Editing a Nanobody Against a DUF995 Domain-Containing Protein

The target is a DUF995 domain-containing protein from an Alphaproteobacteria bacterium.

Target sequence: MRLDIGGMTLALALCTAAPGASAQGVLKLAQAASPSESATAQRLVGVAAWNTLVGNSLTGKEDGETLVEYYAPDGTAKSMLGNEISTGKWALVGETICFQYSDQNEMECYKLEVMGNTVTFTDQKGTGTRYEILKGNPKGL

Starting nanobody, numbered straight along the chain from 1: EVQLVESGGGVVQPGGSLRLSCVASRIISDLPFMAWYRQTPGNQRDWLATIASNGSTKYADSVKGRFTVSRDNAKNTVYLQMNSLRPEDTALYYCRDLVNNYWGQGTLVTVSS

Folding the sequences together gives this model.
């Protein structure tokens, strides 16, 4: 039903690993580059970001209730907020993703950024909201 | 499969108006999103406007206030009303079914004195 959740507060901050180790050695082994590679290689925007969500879901919190949304490949979107389920449709429009839910009369369009397992939907006013990506359709929507 | 046929293009002076039509081969009330694009030679197609099955609309900044998209489900048609036309609006204009990714053949709009 809704993709526009005000406020910034869904805290999925997992990225505090410090690469720190300046060490010492001349050793090639350590190029401890391995550990940090996956943290920095996952930024996707636009269509590429949306393609990671098709067939998958997102989750977050709104006013203390869990939000889960599922995006089917056929252009269907299902939203569950608490116990309320709504059905809508999605389509790519340029570099944005647009939604129309049956209980809302306005089309809402967002720019997307995916970093790791987190997606940010940014509305036309520039307000971003973060969600966690869930594989598949865990709520059976 | 949906077939889309655009019409209404032509030659018009700067400041003039044109109304484009896009007739679909199936009932458009079943098509959740319809859109208009345009293309100049050597460039990609640029999105202009989208209209959802319930009538809600979104526009590219370059055409806001000048272009209006509408739909008439009874006539199975989507329209693009273009006002205050400028020479840079000269292009081939396409209608598109966004969900199923079908395009029309295009209709040419030329804005020149």
């Amino acid at each position: 039903m809704r993709l526009d959740i005000g406020g910034m507060t869904l805290a999925l901050a997992l990225c505090t690993a410090a690469p720190g180790a300046s060490a010492q050695g001349v050793l090639k082994l350590a190029q401890a580059a391995s550990p940090s590679e996956s943290a920095t290689a996952q930024r996707l925007v636009g269509v590429a970001a949306w393609n990671t969500l098709v067939g998958n879901s997102l989750t977050g919190k709104e006013d203390g209730e869990t939000l889960v949304e599922y995006y089917a490949p056929d252009g269907t979107a299902k939203s569950m907020l608490g116990n309320e389920i709504s059905t809508g449709k999605w389509a790519l429009v340029g570099e944005t993703i647009c939604f129309q839910y049956s209980d809302q009369n306005e089309m809402e369009c967002y720019k997307l950024e995916v970093m790791g397992n987190t997606v940010t939907f940014t509305d036309q006013k520039g307000t971003g909201t973060r969600y966690e990506i869930l594989k598949g359709n865990p709520k059976g929507l | 499969e949906v077939q889309l046929v655009e019409s209404g293009g032509g030659v018009v002076q700067p400041g003039g108006s044109l109304r484009l039509s896009c007739v679909a081969s199936r009932i458009i009330s079943d098509l959740p999103f319809m859109a208009w694009y345009r293309q100049t030679p050597g460039n990609q197609r640029d999105w202009l406007a989208t209209i959802a099955s319930n009538g809600s609309t979104k526009y590219a900044d370059s055409v806001k206030g000048r272009f209006t998209v509408s739909r008439d489900n009874a006539k199975n048609t989507v329209y693009l009303q273009m006002n205050s036309l400028r020479p840079e609006d000269t292009a081939l204009y396409y209608c598109r079914d966004l969900v199923n990714n079908y395009w029309g053949q295009g209709t040419l709009v030329t804005v020149s004195s």

The structures and binding effects described here are all computed, not measured, and only experiments could confirm them.

Round 1. Position 33 lies in CDR1, the first binding loop, and holds phenylalanine, a large, greasy aromatic. What happens if F33Q puts a polar, uncharged side chain there instead? Result: the predicted effect is negative, so the incumbent, meaning the best design so far, remains the starting nanobody. Neither F33 nor Q33 has a reliably placed position against the target, so no contact explains the drop. The edit does remove an aromatic ring and add polarity, which would matter if this residue meets a greasy surface.

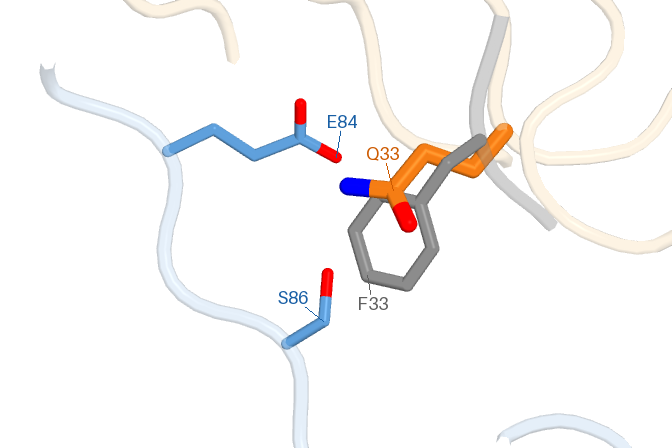
F33Q, with the old side chain in gray, the new one in orange and the target's E84 and S86 in blue; the old binder is laid onto the new pose. Only one of the repeated predictions is pictured each time, with dashes for its possible hydrogen bonds; the text goes by what most predictions agree on, which may be fewer bonds.

Round 2. S56 sits in CDR2, the second binding loop. Its side chain is small but can hydrogen-bond. How does the design respond to S56G, which leaves no side chain at all? Result: predicted affinity is lower, and S56 stays. The computed poses are again too uncertain to show what serine or glycine does at the interface. What is certain is the chemistry of the swap: glycine gives up the hydroxyl group and makes the loop more flexible. Whether either change causes the loss is open.

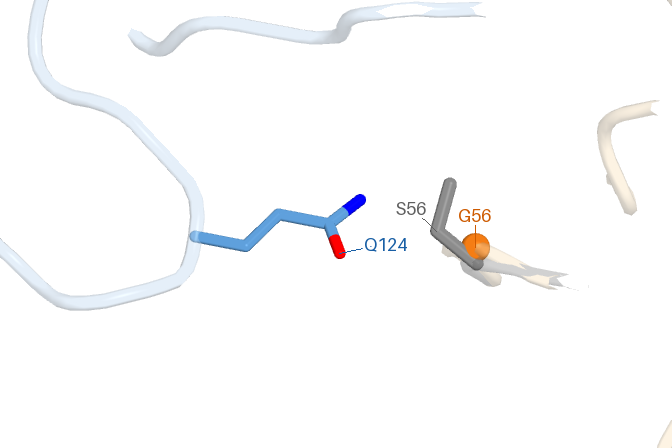
S56G beside the target's Q124, with the old binder laid onto the new pose.

Round 3. In CDR3, the third binding loop, L98 is a greasy side chain of middling size. Does L98H, which brings in a polar ring, suit the design? Result: the edit is predicted to be harmful, and the starting nanobody is still the incumbent. There is no dependable pose before or after, so the contacts cannot say why. Histidine is more polar than leucine, and a greasy patch on the target would be a poor place for it, but that remains a guess.

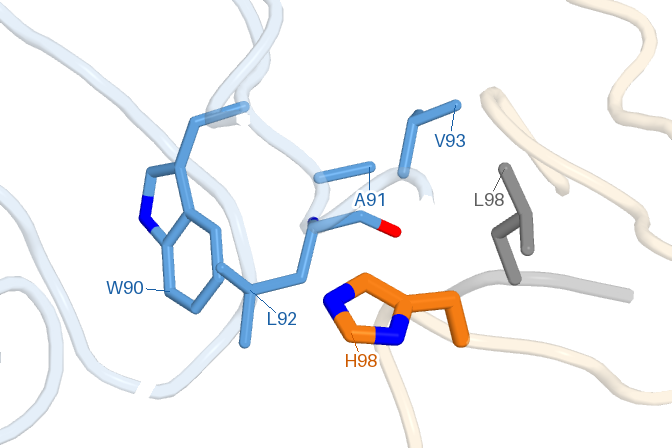
L98H and the target's W90, A91, L92 and V93.

Round 4. T50 opens CDR2 with a compact side chain, part polar and part greasy. What does the much larger aromatic of T50Y do? Result: the predicted effect is negative, and T50 is kept. As before, neither version settles into a trustworthy position, so there is no contact to credit or blame. Size is the most obvious difference between the two side chains, and tyrosine may simply be too bulky here.

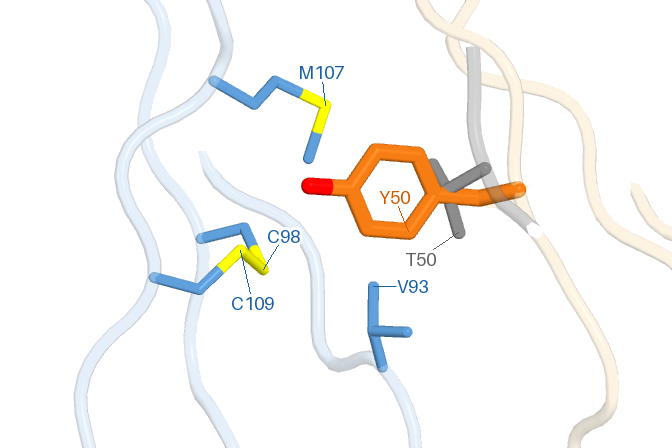
T50Y and the target's V93, C98, M107 and C109.

Round 5. Two edits arrive together. F33M, in CDR1, swaps the aromatic ring for a flexible, greasy chain, while K58E, at the far end of CDR2, turns a positive charge into a negative one. Where does the pair leave the design? Result: predicted affinity is lower than the incumbent's, and neither edit is carried forward. With no confident placement on either side, the contacts are silent. Because the edits come as a pair, the loss cannot be assigned to the missing ring or to the reversed charge.

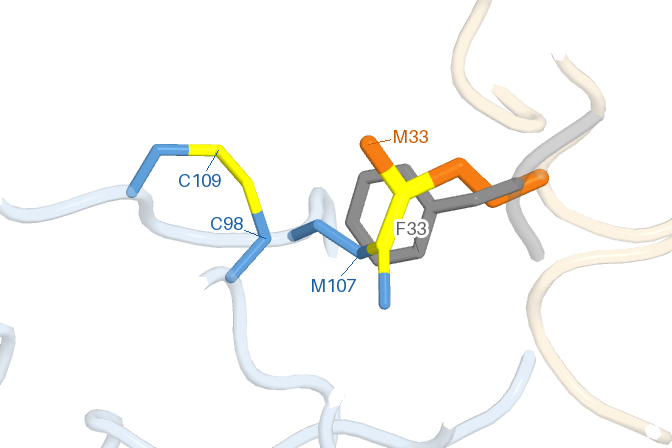
F33M and the target's C98, M107 and C109, with the old binder laid onto the new pose.

Round 6. T50Y returns, this time with K58N, which replaces a long, charged side chain with a shorter, neutral, polar one. Does the company of K58N change the picture for tyrosine? Result: the pair is predicted to be harmful, and the starting nanobody remains the incumbent. T50Y also falls short alone, so K58N at least does not rescue it. Its own effect stays unknown, and the unsettled poses offer no further explanation.

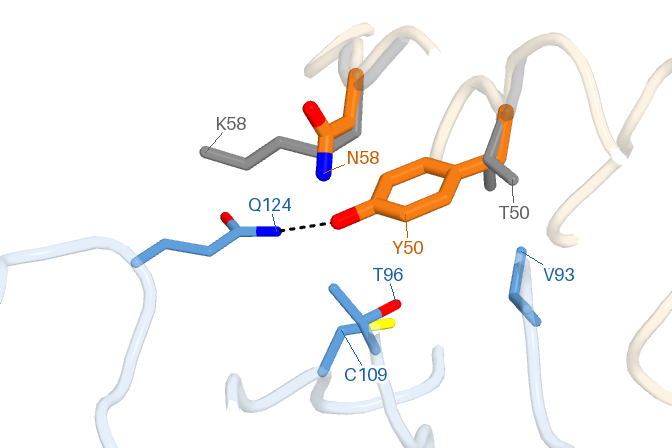
T50Y + K58N and the target's V93, T96, C109 and Q124, with the old binder laid onto the new pose.

Round 7. P32 is next to F33 in CDR1. Proline's ring closes back onto the backbone and stiffens it. What follows from P32T, which gives the loop an ordinary backbone and a small side chain with a hydroxyl? Result: the predicted effect is strongly positive, and P32T becomes part of the incumbent. P32 has no reliable contact to describe, whereas T32 rests against the target's K89 and Q100 in a pose that is now confident. A plausible reason is that losing proline's rigidity lets CDR1 settle against the target. This is a single edit, so the gain belongs to it.

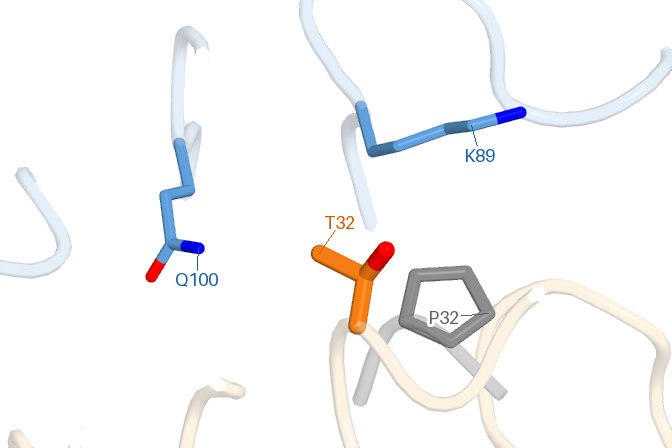
P32T and the target's K89 and Q100.

Round 8. The new incumbent is tested with F33H + S56D. The first edit trades a greasy ring for a more polar one in CDR1, and the second gives CDR2 a negative charge. Can the design absorb both? Result: the pair is predicted to be very harmful, and both edits are dropped. In the incumbent, F33 lies across the target's K89, W90, A91, C98, F99, Q100 and M107. S56 touches the target's E106, and its side chain hydrogen-bonds to the backbone of M107. With H33 and D56 the confident pose disappears. An added negative charge near E106 would be expected to repel, but the share owed to each edit cannot be separated.

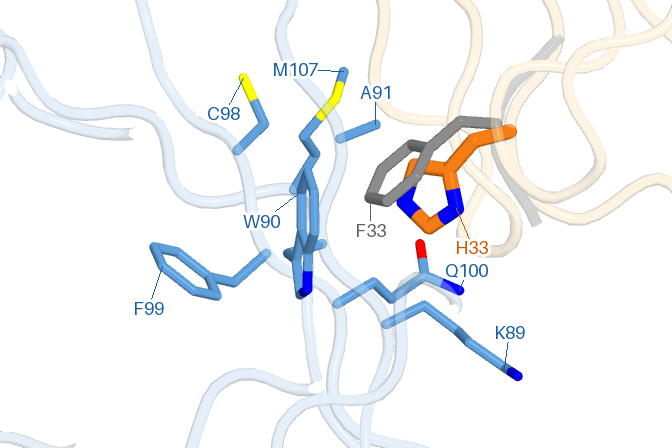
F33H and the target's K89, W90, A91, C98, F99, Q100 and M107, with the variant laid onto the earlier design's pose.

Round 9. N54Y places a large aromatic in the middle of CDR2, and L98V trims a greasy CDR3 side chain. Is the pair an improvement? Result: predicted affinity is much lower, so N54 and L98 stay. N54's side chain hydrogen-bonds to the backbone of the target's N105. Y54 loses that bond and only grazes Q100, S102, Q104 and N105. V98 still meets the target's A91, as L98 does, but the neighboring V99 lets go of K89. Tyrosine's bulk may fit poorly at 54, though the pairing leaves this unproven.

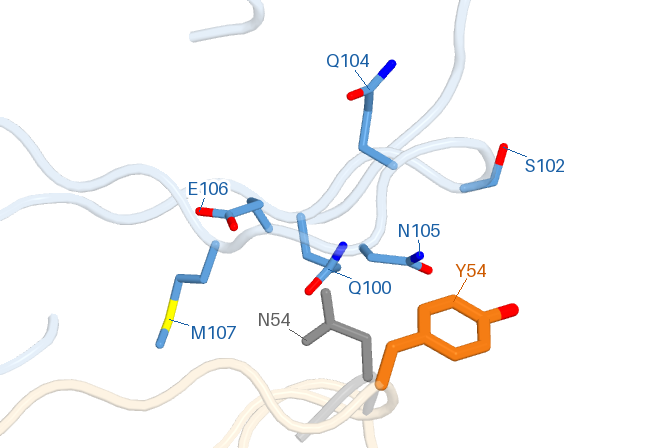
N54Y and the target's Q100, S102, Q104, N105, E106 and M107.

Round 10. F33 comes up again, now alone, with F33E. How does a negatively charged side chain fare in place of the ring? Result: the predicted effect is strongly negative, and F33 holds its place. Phenylalanine's broad contact, from the target's K89 and W90 across to M107, has no dependable replacement once E33 is in. Although K89 is positive and might welcome a negative partner, most of this surface is greasy, which probably makes a charge costly.

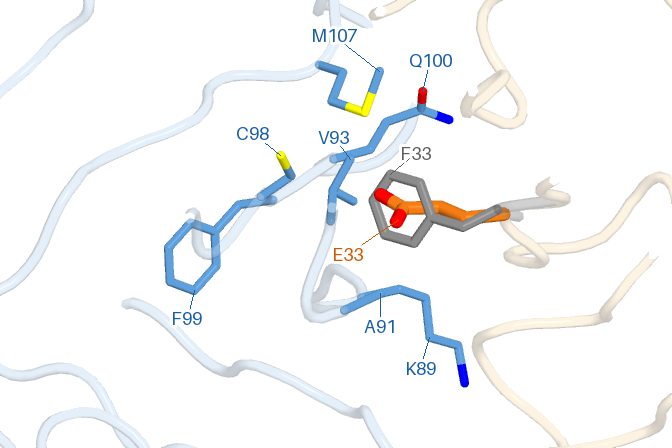
F33E and the target's K89, A91, V93, C98, F99, Q100 and M107, with the variant laid onto the earlier design's pose.

Round 11. S53 is a small, polar residue in CDR2. What does S53Y, with its large ring and its own hydroxyl, bring? Result: the edit is predicted to be harmful, and the incumbent is unchanged. S53 hydrogen-bonds to the target's Q100. Y53 loses that bond and makes only a slight touch on D103, while K58 of the binder also loses its contact with M107. The larger side chain probably disturbs a site that suits a small one.

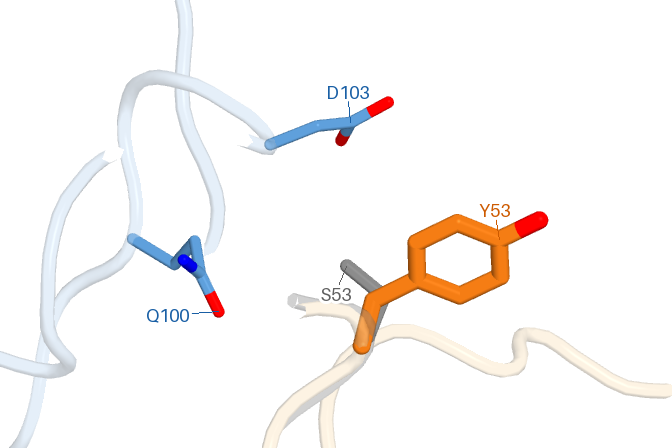
S53Y and the target's Q100 and D103.

Round 12. T50R + T57L changes both ends of CDR2's middle stretch: a long, positively charged side chain at 50 and a greasy one at 57. Do they help? Result: predicted affinity is far lower, and both threonines remain. T50 sits against the target's V93 and M107, and T57 just reaches M107. Neither replacement has a confident position. A charge facing greasy V93 and M107 is a likely problem, but T57L is never tried alone, so its part is unknown.

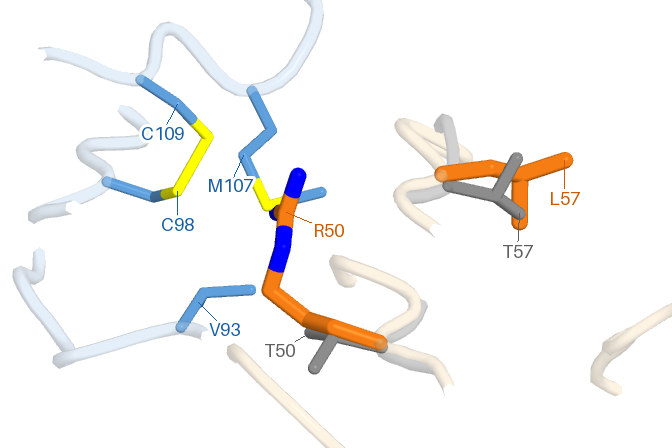
T50R + T57L and the target's V93, C98, M107 and C109, with the variant laid onto the earlier design's pose.

Round 13. T50L + K58I makes two CDR2 positions greasy at once, removing a positive charge at 58. What is the net effect? Result: the pair is predicted to be helpful, and both edits join P32T in the incumbent. L50 keeps T50's contacts with the target's V93 and M107 and adds C98. I58 keeps M107 and C109 but gives up K58's hydrogen bond to Q124. There are other costs: S56 exchanges its E106 contact and its bond to the M107 backbone for packing on M107, and V99 leaves K89. Greasy side chains suit this greasy patch, which may outweigh the losses. Which edit matters more is not known.

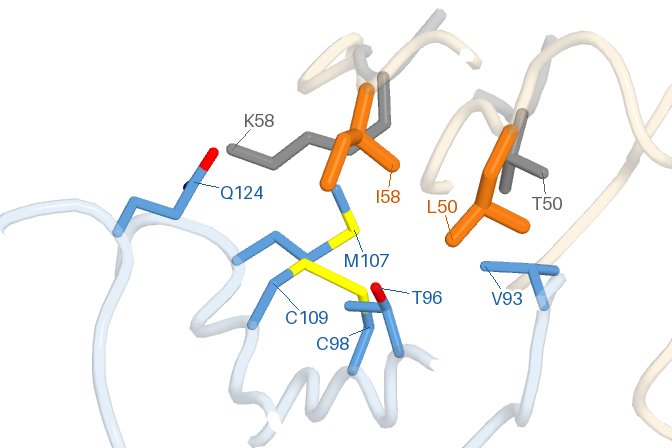
T50L + K58I and the target's V93, T96, C98, M107, C109 and Q124.

Round 14. D30 is a negatively charged residue in CDR1. D30N keeps nearly the same shape but takes away the charge. Does the charge matter? Result: the predicted effect is strongly negative, and D30 is retained. D30 forms a salt bridge with the target's K89, and N30 holds no steady contact with the target. Since size hardly changes, the lost attraction between opposite charges is the likeliest reason.

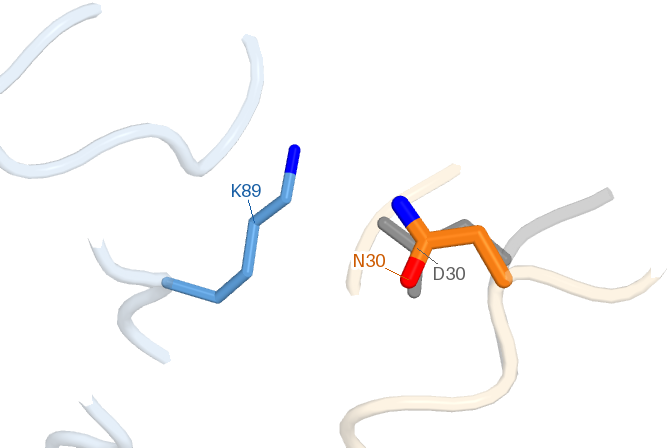
D30N and the target's K89.

Round 15. N54G + L98M strips the side chain from a CDR2 position and gives CDR3 a longer, more flexible greasy one. How does this pair compare with the incumbent? Result: predicted affinity is higher, and both edits are carried forward. G54 loses N54's hydrogen bond to the backbone of the target's N105 and scarcely touches that residue. M98 stays on A91, just as L98 does. Elsewhere, F33 gains contact with C98, and S56's side chain again bonds to the backbone of M107. These gains may repay the lost bond, but the contacts do not show which edit brings them.

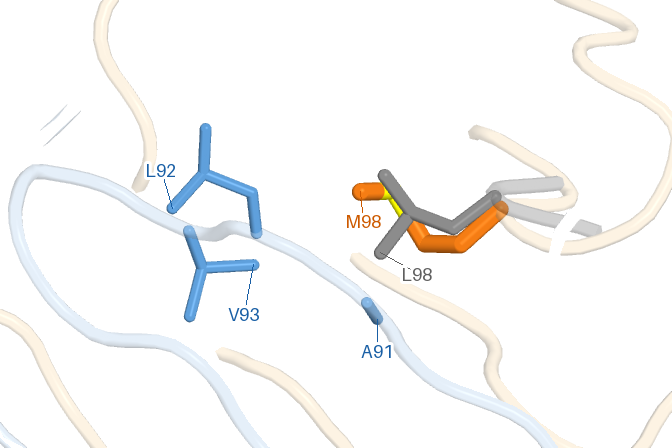
L98M and the target's A91, L92 and V93.

Round 16. F33Q, the edit of round 1, is now made in a design with a confident pose. Is the answer any different? Result: it is predicted to be very harmful, and F33 stays. This time there is something to see: F33 covers the target's K89, W90, A91, C98, F99, Q100 and M107, and Q33 has no reliable pose. A polar side chain is probably a poor substitute for a greasy ring on this surface.

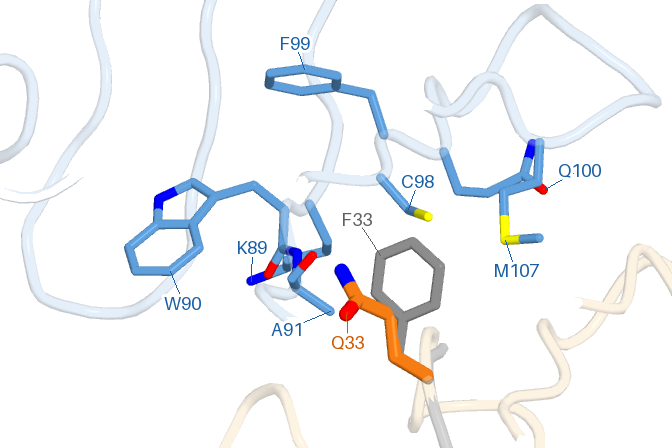
F33Q and the target's K89, W90, A91, C98, F99, Q100 and M107, with the variant laid onto the earlier design's pose.

The best design overall is the one from round 15, carrying P32T, T50L, K58I, N54G and L98M. Its predicted affinity is far higher than that of the starting nanobody, and its computed pose is confident.

Final nanobody: EVQLVESGGGVVQPGGSLRLSCVASRIISDLTFMAWYRQTPGNQRDWLALIASGGSTIYADSVKGRFTVSRDNAKNTVYLQMNSLRPEDTALYYCRDMVNNYWGQGTLVTVSS

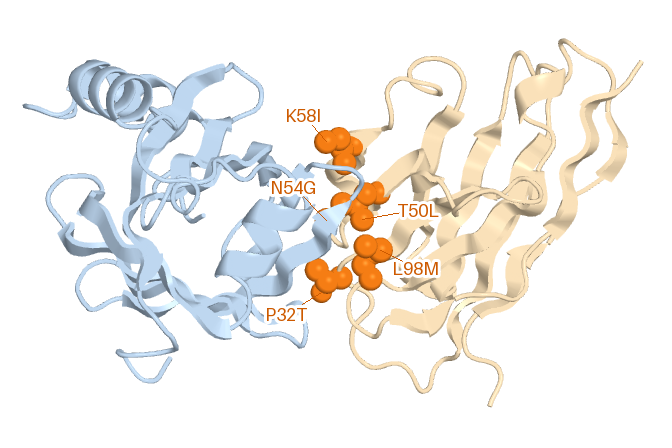
The whole final complex, with the target in pale blue, the binder in pale orange and the side chains that differ from the start as orange spheres.

What does this target want from a binder? The predictions favor a large, greasy aromatic at 33, at the center of the interface, against the target's W90, A91, C98, F99 and M107. Glutamine and glutamate each fail there alone; histidine and methionine fail too, though only in pairs. Beside it, the predictions favor a negative charge at 30 to meet K89, and threonine rather than proline at 32.

In CDR2, they favor greasy side chains of moderate size at 50 and 58, facing V93, C98, M107 and C109. This rests on a paired edit, so the two shares are uncertain. Tyrosine at 50 is predicted to be worse, as is arginine there when paired with T57L. A small, hydrogen-bonding serine looks best at 56, where it reaches E106 and the backbone of M107. Serine also beats tyrosine at 53.

At 54, glycine is accepted alongside L98M, while tyrosine does badly alongside L98V, which hints that bulk is unwelcome. At 98, a greasy side chain keeps contact with A91. Methionine appears in the best design, histidine is predicted to be worse, and valine is tested only beside N54Y.

The things to avoid, then, are polar or charged replacements at 33, loss of the charge at 30, and bulky aromatics in CDR2 at 50 and 53.